User: Here are a RICIN domain-containing protein from Streptomyces and a 92-residue minibinder. How does the binder sit?

Target: MERVANGTYTFRSGAKSLTAEVGRTPDGYVTLRAANGCLEVRGGELTLNVPLQPGIEVSEQTCDAGNTLQRWQLERVGGGYRLTNAITQMAVAVSGDGRLVQYPPDQRRPAVWRLTAE

Starting design: MKKIKITIELKKIERKGKVLQQLTARLESPNPRLRAFAYVEDGNVIVNLSEYADPNDPDIILARRTVFTKPISEIKLDKENEYEVEVPDDLQ

Here is the predicted structure of the unmutated complex.
């Protein structure tokens, strides 16, 4: 099973769409650089990163190579990929208002993203 | 079911001038495709084991199981907290 190659992709899950550059890091995770920054589990940099919790927003933030909350797995599942955070091991779901949030995958059904290379 | 030892640490660290607590979990297993991960929910530390198809490719997870739940108040700060946990045989 082949890894997603570095490059820019459009990620689609239902009506939600996100364009991001996939950058594979040496440890096998990826960064996801979108228009306004790198996808990040919020609330970690200036506060206690532990204990991070379900329901925390995922958003685009200034890219920072040292911030491991910006490291992701493109977890292969039936029908596409989950965006799973390398640190929290929670997967991105789309909230009712269209924001991205993280939850354990068995607590709330994750968004499944189809990728189209740009 | 088999028993595997996990170690949970809740360590004080300093980052950008603030004292924070960092929660980590690791397992003692000869299987390099197993990893432990911890998070907190509703005052509990929860540890999951993930089984990877390839230890060098974190994108393919074959199985995920919750193996530990205890109140965070039971985790000693700045100390290795060791537990034995039961795992299904399909995580070996």
């Amino acid at each position: 099973m082949e890894r997603v190659a570095n490059g820019t992709y459009t990620f689609r899950s239902g009506a939600k769409s996100l364009t991001a550059e996939v950058g594979r890091t040496p440890d096998g995770y990826v960064t996801l650089r979108a228009a306004n920054g790198c996808l990040e589990v919020r609330g970690g940099e200036l506060t206690l990163n532990v204990p991070l919790q379900p329901g925390i927003e995922v958003s685009e933030q200034t890219c920072d190579a040292g911030n491991t909350l910006q490291r992701w797995q493109l977890e292969r599942v039936g029908g596409g990929y989950r965006l799973t955070n390398a640190i929290t091991q929670m997967a991105v779901a789309v909230s009712g208002d269209g924001r991205l949030v993280q939850y354990p995958p068995d607590q709330r059904r994750p968004a499944v993203w189809r990728l189209t290379a740009e | 079911m088999k028993k595997i030892k996990i170690t949970i640490e809740l360590k004080k660290i300093e980052r950008k001038g603030k004292v924070l607590q960092q929660l980590t979990a690791r397992l003692e297993s000869p299987n390099p495709r197993l990893r432990a991960f911890a998070y907190v929910e509703d005052g509990n530390v929860i540890v999951n084991l993930s089984e990877y198809a390839d230890p060098n490719d974190p994108d393919i997870i074959l199985a995920r199981r919750t193996v530990f739940t205890k109140p965070i108040s039971e985790i000693k700060l700045d100390k290795e907290n060791e537990y034995e946990v039961e795992v299904p045989d399909d995580l070996q």

Reply: It lies across the target's strands and loops. The binder's Phe37, Tyr39 and Glu41 share a strand facing the target's Gln89, Pro54 and Pro104. A binder loop carrying Pro58 and Asp59 meets the target's Tyr29 and Arg24, then leads into a strand beside the target's Glu75. All structures and binding effects here are computed, not measured.

User: I'll name binder residues as the mutation sites and target residues as their contacts, comparing each trial with the incumbent, the best design so far. Take phenylalanine in place of Lys16, proline in place of Arg35 and methionine in place of Phe37. The originals form a salt bridge with Glu45, hydrogen-bond to Tyr29 and pack against Gln89, respectively. Positive, negative or null for affinity?

Reply: Negative, most likely, and no reliable pose emerges. Phenylalanine cannot form the salt bridge, and proline may disrupt its strand.

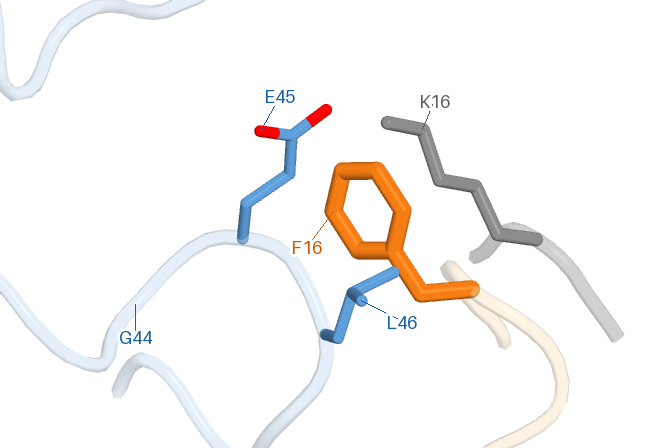
Phenylalanine in place of Lys16 near Glu45, with the old side chain gray, the new one orange and target residues blue. Each close-up shows one of several predicted models, with close polar atoms joined by dashes; a bond that most other predictions lack is treated as absent in the text.

User: How does the interaction change with leucine in place of Gln21, which rests on Leu48, and lysine in place of Thr24, which has no steady partner?

Reply: It is predicted to diminish. Leucine beside leucine sounds reasonable, but the pose is too uncertain to explain the loss.

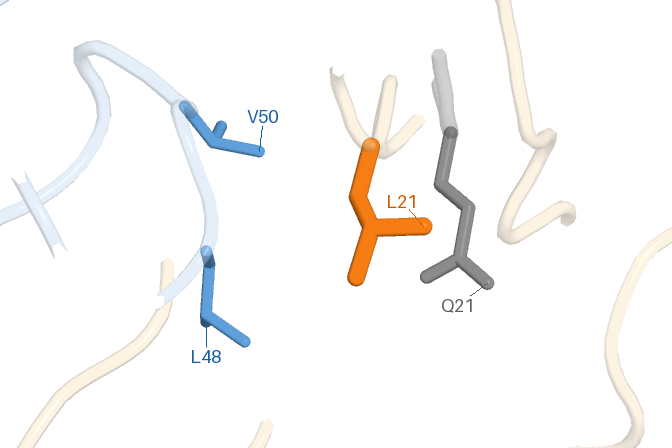
Leucine in place of Gln21, near Leu48 and Val50.

User: Is binding reinforced by threonine in place of Phe37, on Gln89, and histidine in place of Ile61, on Glu75?

Reply: No, likely undermined. The model cannot place this variant confidently; both mutations may give up useful nonpolar packing.

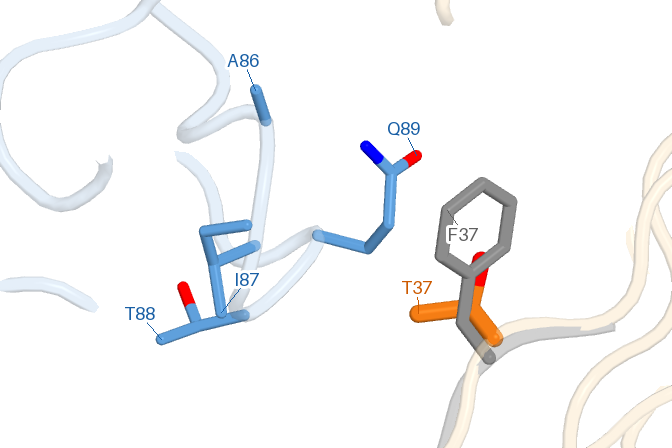
Threonine in place of Phe37, near Thr88 and Gln89.

User: Leu20 touches Thr47. Pro58 nestles against Gly28, Tyr29 and Gln73, with a backbone hydrogen bond to the last. Are lysine in place of Leu20 and aspartate in place of Pro58 favourable?

Reply: Unfavourable, by prediction, with no settled pose. Proline restricts the backbone, so losing it may loosen the loop.

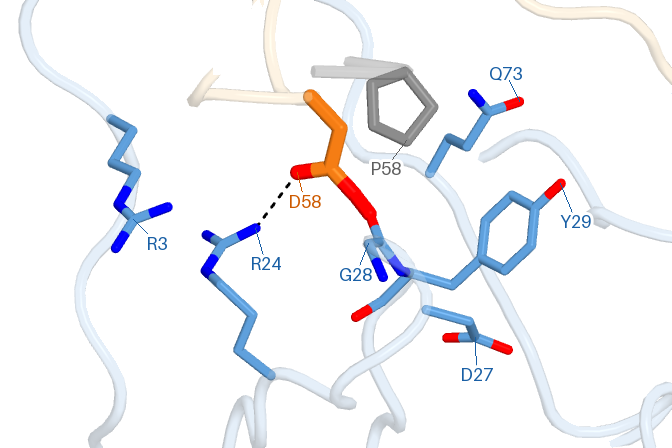
Aspartate in place of Pro58, near Gly28, Tyr29 and Gln73.

User: Rate leucine in place of that Pro58, glutamate in place of Gln21, on Leu48, and histidine in place of Leu23, which lacks steady contacts.

Reply: Probably negative. The placement is unclear, though the proline's rigidity may again be missed.

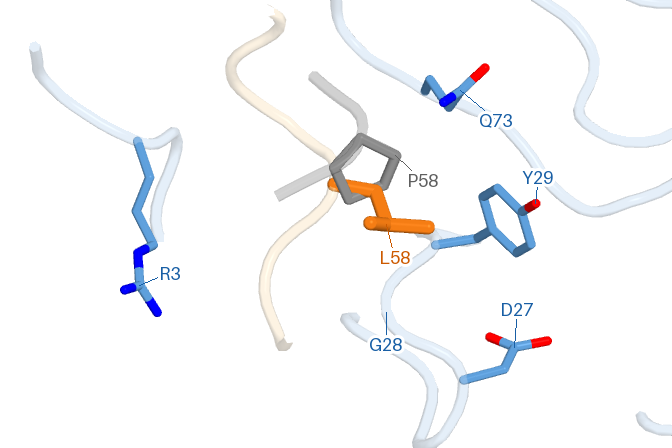
Leucine in place of Pro58, near Tyr29 and Gln73.

User: Glu41 touches Pro54 and hydrogen-bonds to Gln107. What follows from asparagine in place of Glu41, asparagine in place of Leu23, and leucine in place of Phe37, on Gln89?

Reply: A weaker predicted interaction, with no dependable pose. The shorter side chains at 37 and 41 may not reach their partners.

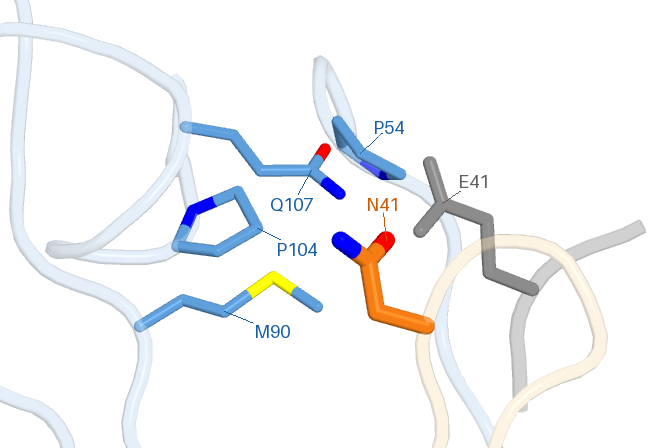
Asparagine in place of Glu41, near Pro54 and Gln107.

User: Arg64 pairs with Glu75 and touches Pro105, but lies near the like-charged Arg82. Do leucine in place of Arg64 and isoleucine in place of Phe37, on Gln89, reinforce binding?

Reply: No, they likely undermine it, and the pose is unresolved. Losing the salt bridge or the ring may outweigh any relief from repulsion.

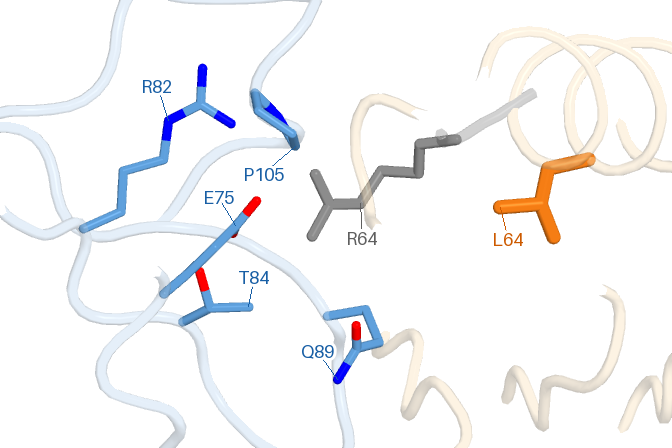
Leucine in place of Arg64, near Glu75, Arg82 and Pro105.

User: Tyr39 lies against Pro54, Met90 and Pro104, Val40 against Pro51, and Ile61 against Glu75. Are phenylalanine in place of Tyr39, alanine in place of Val40 and threonine in place of Ile61 favourable?

Reply: Unfavourable in the model, which finds no convincing pose. Each trims a contacting side chain, possibly thinning the packing.

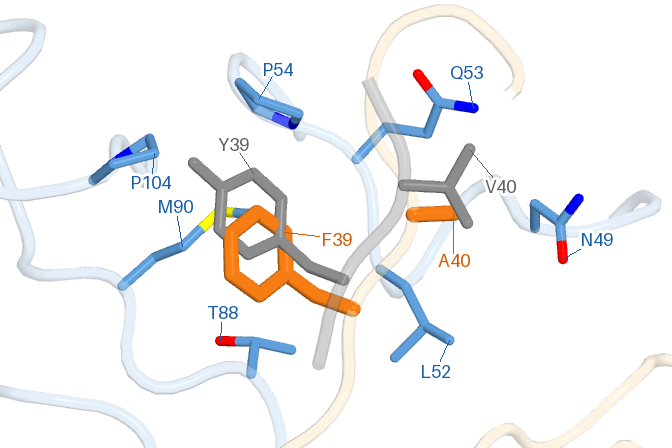
Phenylalanine in place of Tyr39 and alanine in place of Val40, near Pro54, Met90 and Pro104.

User: Rate tyrosine in place of Arg15, which grazes Gly66 and Asn67, with arginine in place of Gln21, on Leu48.

Reply: Null, most likely. No firm pose offers an explanation, and the starting design remains the incumbent.

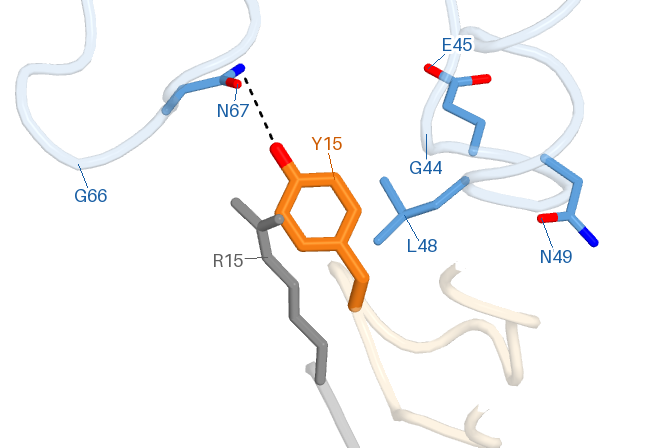
Tyrosine in place of Arg15, near Gly66 and Asn67.

User: How is the interaction altered by tyrosine in place of Glu41, which meets Pro54 and Gln107, and tyrosine in place of Asp54, which has no steady partner?

Reply: It is predicted to be greatly enhanced, and this becomes the incumbent. Tyr41 packs against Pro54, Pro104 and Gln107, while Tyr54 rests on Arg3 and hydrogen-bonds to Met1's backbone. Flat rings suit prolines and arginines, so either mutation could contribute. The pose also shifts: the binder's Tyr52 gains a hydrogen bond to Gln73, while its Arg35 lets go of Tyr29 and its Tyr39 leaves Pro54 and Met90.

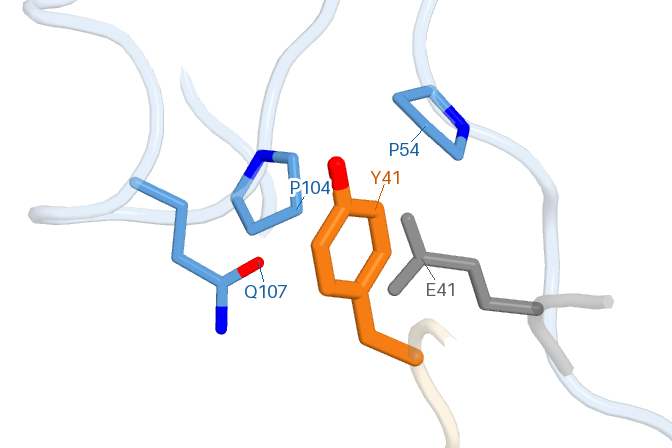
Tyrosine in place of Glu41, near Pro54, Pro104 and Gln107.

User: Phe37 now touches Thr88 and Gln89. Ile61 packs against Gln73 and Glu75 and pairs its backbone with Leu74 and Arg76. Do tyrosine in place of Phe37 and valine in place of Ile61 reinforce binding?

Reply: No, it is likely much undermined, and the pose becomes uncertain. Valine may fill that spot less well, but neither mutation is isolated.

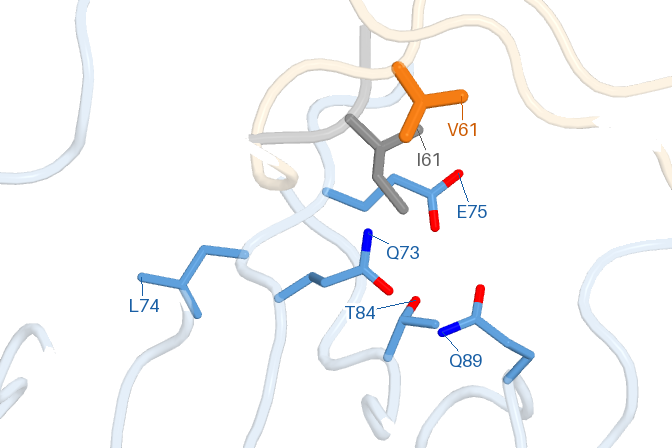
Valine in place of Ile61, near Gln73, Leu74 and Glu75.

User: Is methionine in place of that Ile61 favourable, alongside leucine in place of Val40, now without a steady contact?

Reply: Strongly unfavourable, by prediction, with no trustworthy pose. Isoleucine's particular branched shape may support the strand pairing.

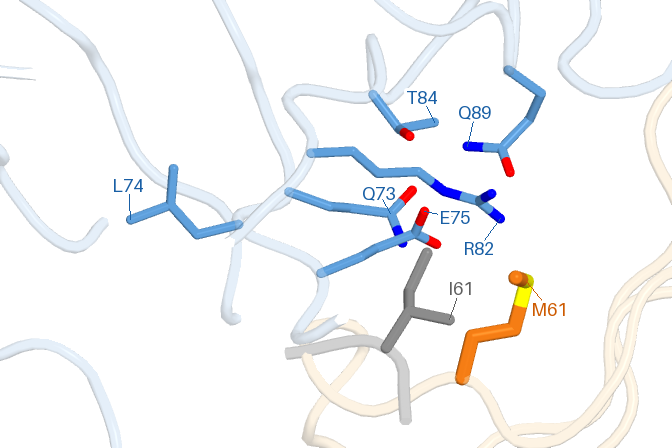
Methionine in place of Ile61, near Gln73 and Glu75.

User: Rate phenylalanine in place of Ile46 and glutamate in place of Asn48. The originals only brush Gln107 and Pro105, respectively.

Reply: Sharply negative, most likely. No clear pose results, and such light contacts don't explain the drop.

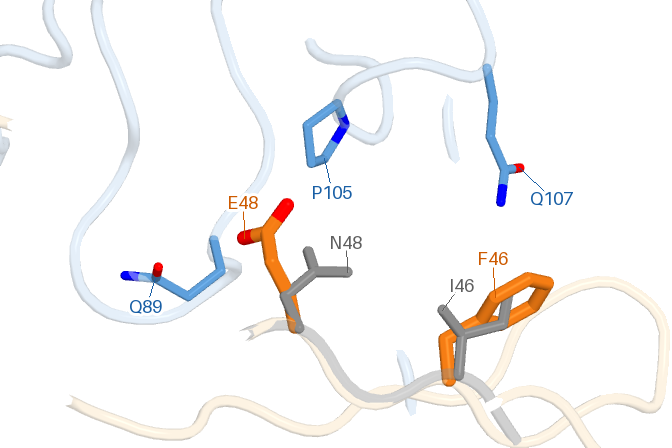
Phenylalanine in place of Ile46 and glutamate in place of Asn48, near Pro105 and Gln107.

User: What happens with glutamate in place of Tyr54, on Met1 and Arg3, and asparagine in place of Ile61, on Gln73 and Glu75?

Reply: The predicted interaction is greatly diminished, and its geometry is doubtful. Glutamate could pair with Arg3, but both mutations plausibly sacrifice packing.

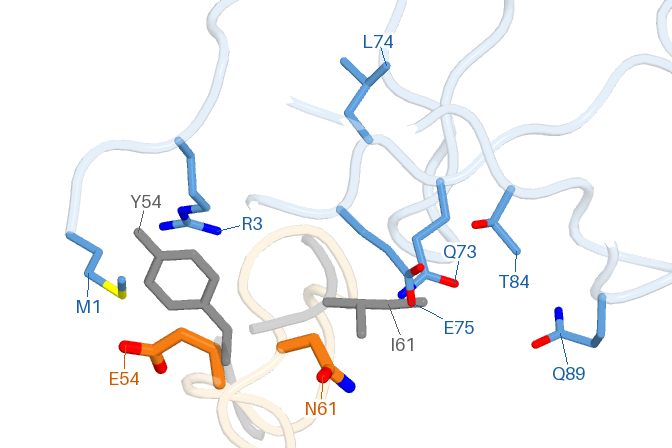
Glutamate in place of Tyr54 and asparagine in place of Ile61, near Met1, Arg3 and Glu75.

User: Tyr41 covers Pro54, Pro104 and Gln107, Ile46 skims Gln107, and Tyr52 hydrogen-bonds to Gln73. Do histidine in place of Tyr41, valine in place of Ile46 and phenylalanine in place of Tyr52 reinforce binding?

Reply: Yes, likely reinforced, and all three pass into the incumbent. His41 keeps only Pro54, Val46 has no steady contact, and Phe52 just grazes Gln73. The gain may lie elsewhere: the binder's Phe37 now reaches Tyr29 and Gln73, and its Tyr39 trades Pro104 for Gln89.

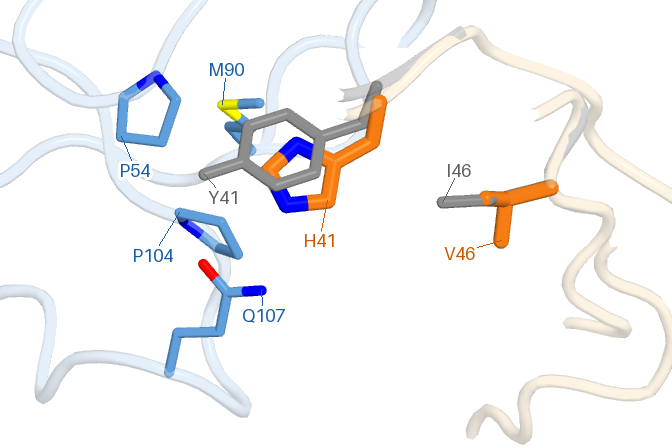
Histidine in place of Tyr41 and valine in place of Ile46, near Pro54, Pro104 and Gln107.

User: Arg15 now has no steady partner, Leu20 touches Thr47, and Pro58 sits on Gly28 and Tyr29, its backbone bonded to Gln73. Are threonine in place of Arg15, tryptophan in place of Leu20 and serine in place of Pro58 favourable?

Reply: Very unfavourable, as modelled. Thr15 finds no partner, Trp20 meets Leu46, and Ser58 keeps Tyr29 and Gln73 while adding a backbone hydrogen bond to Gly28. These contacts don't account for the loss; a more flexible loop might.

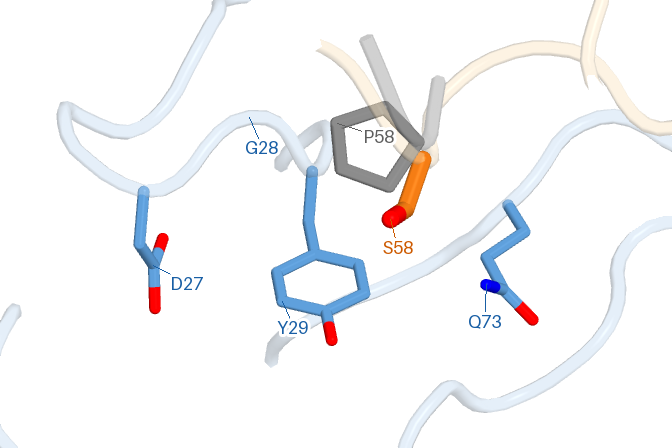
Serine in place of Pro58, near Gly28, Tyr29 and Gln73.

User: Rate tyrosine in place of Phe37, which lies against Tyr29, Gln73 and Gln89, with tyrosine in place of His41, on Pro54.

Reply: Positive, most likely, so the incumbent takes both. Tyr37 keeps that packing and adds hydrogen bonds to Tyr29 and Gln73, while Tyr41 regains Pro104. The earlier loss with Tyr37 may reflect the accompanying Val61, or a ring not yet seated beside these polar partners.

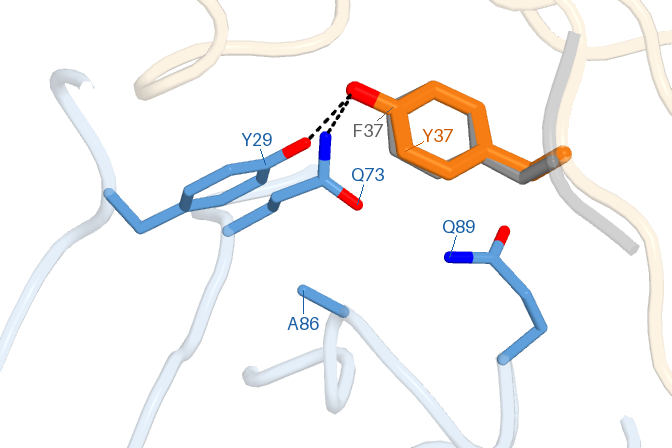
Tyrosine in place of Phe37, near Tyr29, Gln73 and Gln89.

User: Arg33 has no steady contact, Ile60 rests on Arg3, and Arg64 pairs with Glu75 and hydrogen-bonds to Gln89. What do serine in place of Arg33, leucine in place of Ile60 and tyrosine in place of Arg64 do?

Reply: They are predicted to weaken the interaction greatly, leaving no credible pose. Losing the charge opposite Glu75 is a plausible cause.

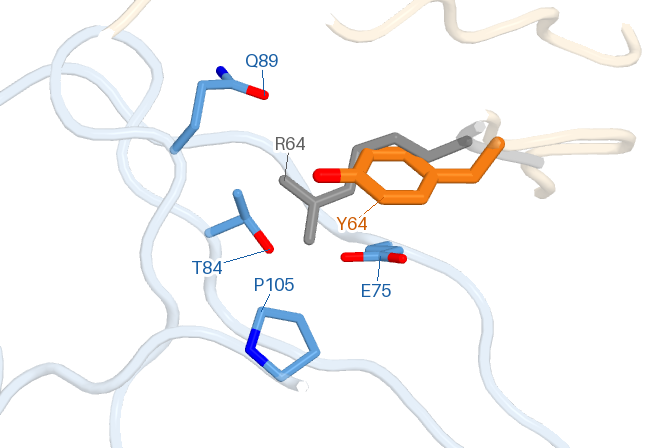
Tyrosine in place of Arg64, near Glu75 and Gln89.

User: Which design is best overall, and what does this target want?

Reply: The best carries Tyr37, Tyr41, Val46, Phe52 and Tyr54. It is predicted to bind far better than the start, with a confidently modelled interface.

Final design: MKKIKITIELKKIERKGKVLQQLTARLESPNPRLRAYAYVYDGNVVVNLSEFAYPNDPDIILARRTVFTKPISEIKLDKENEYEVEVPDDLQ

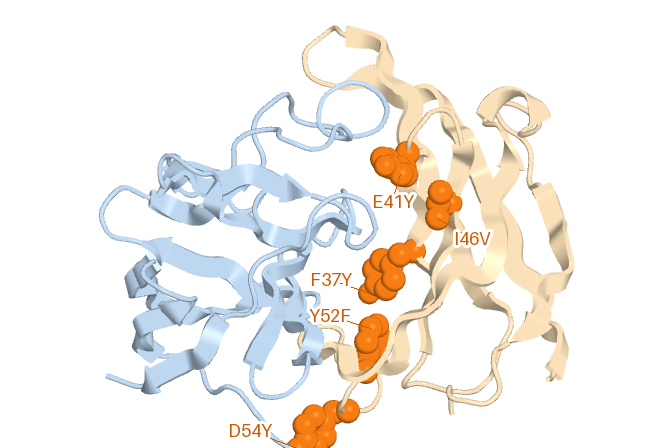
The final complex, with the target pale blue, the binder pale orange and side chains that differ from the start as orange spheres.

The predictions favour aromatic rings at three binder positions: tyrosine at 37 to pack and hydrogen-bond with the target's Tyr29 and Gln73, at 41 to cover its Pro54 and Pro104, and at 54 against its Met1 and Arg3. They also favour keeping the binder's rigid Pro58 on Tyr29, Asp59 opposite Arg24, branched Ile61 pairing with Leu74 and Arg76, and positive Arg64 opposite Glu75.

Mutations always came in groups, so individual credit is inferred. Still, the predictions argue against non-aromatic residues at 37, replacing Pro58 or Ile61, and removing the charge at 64.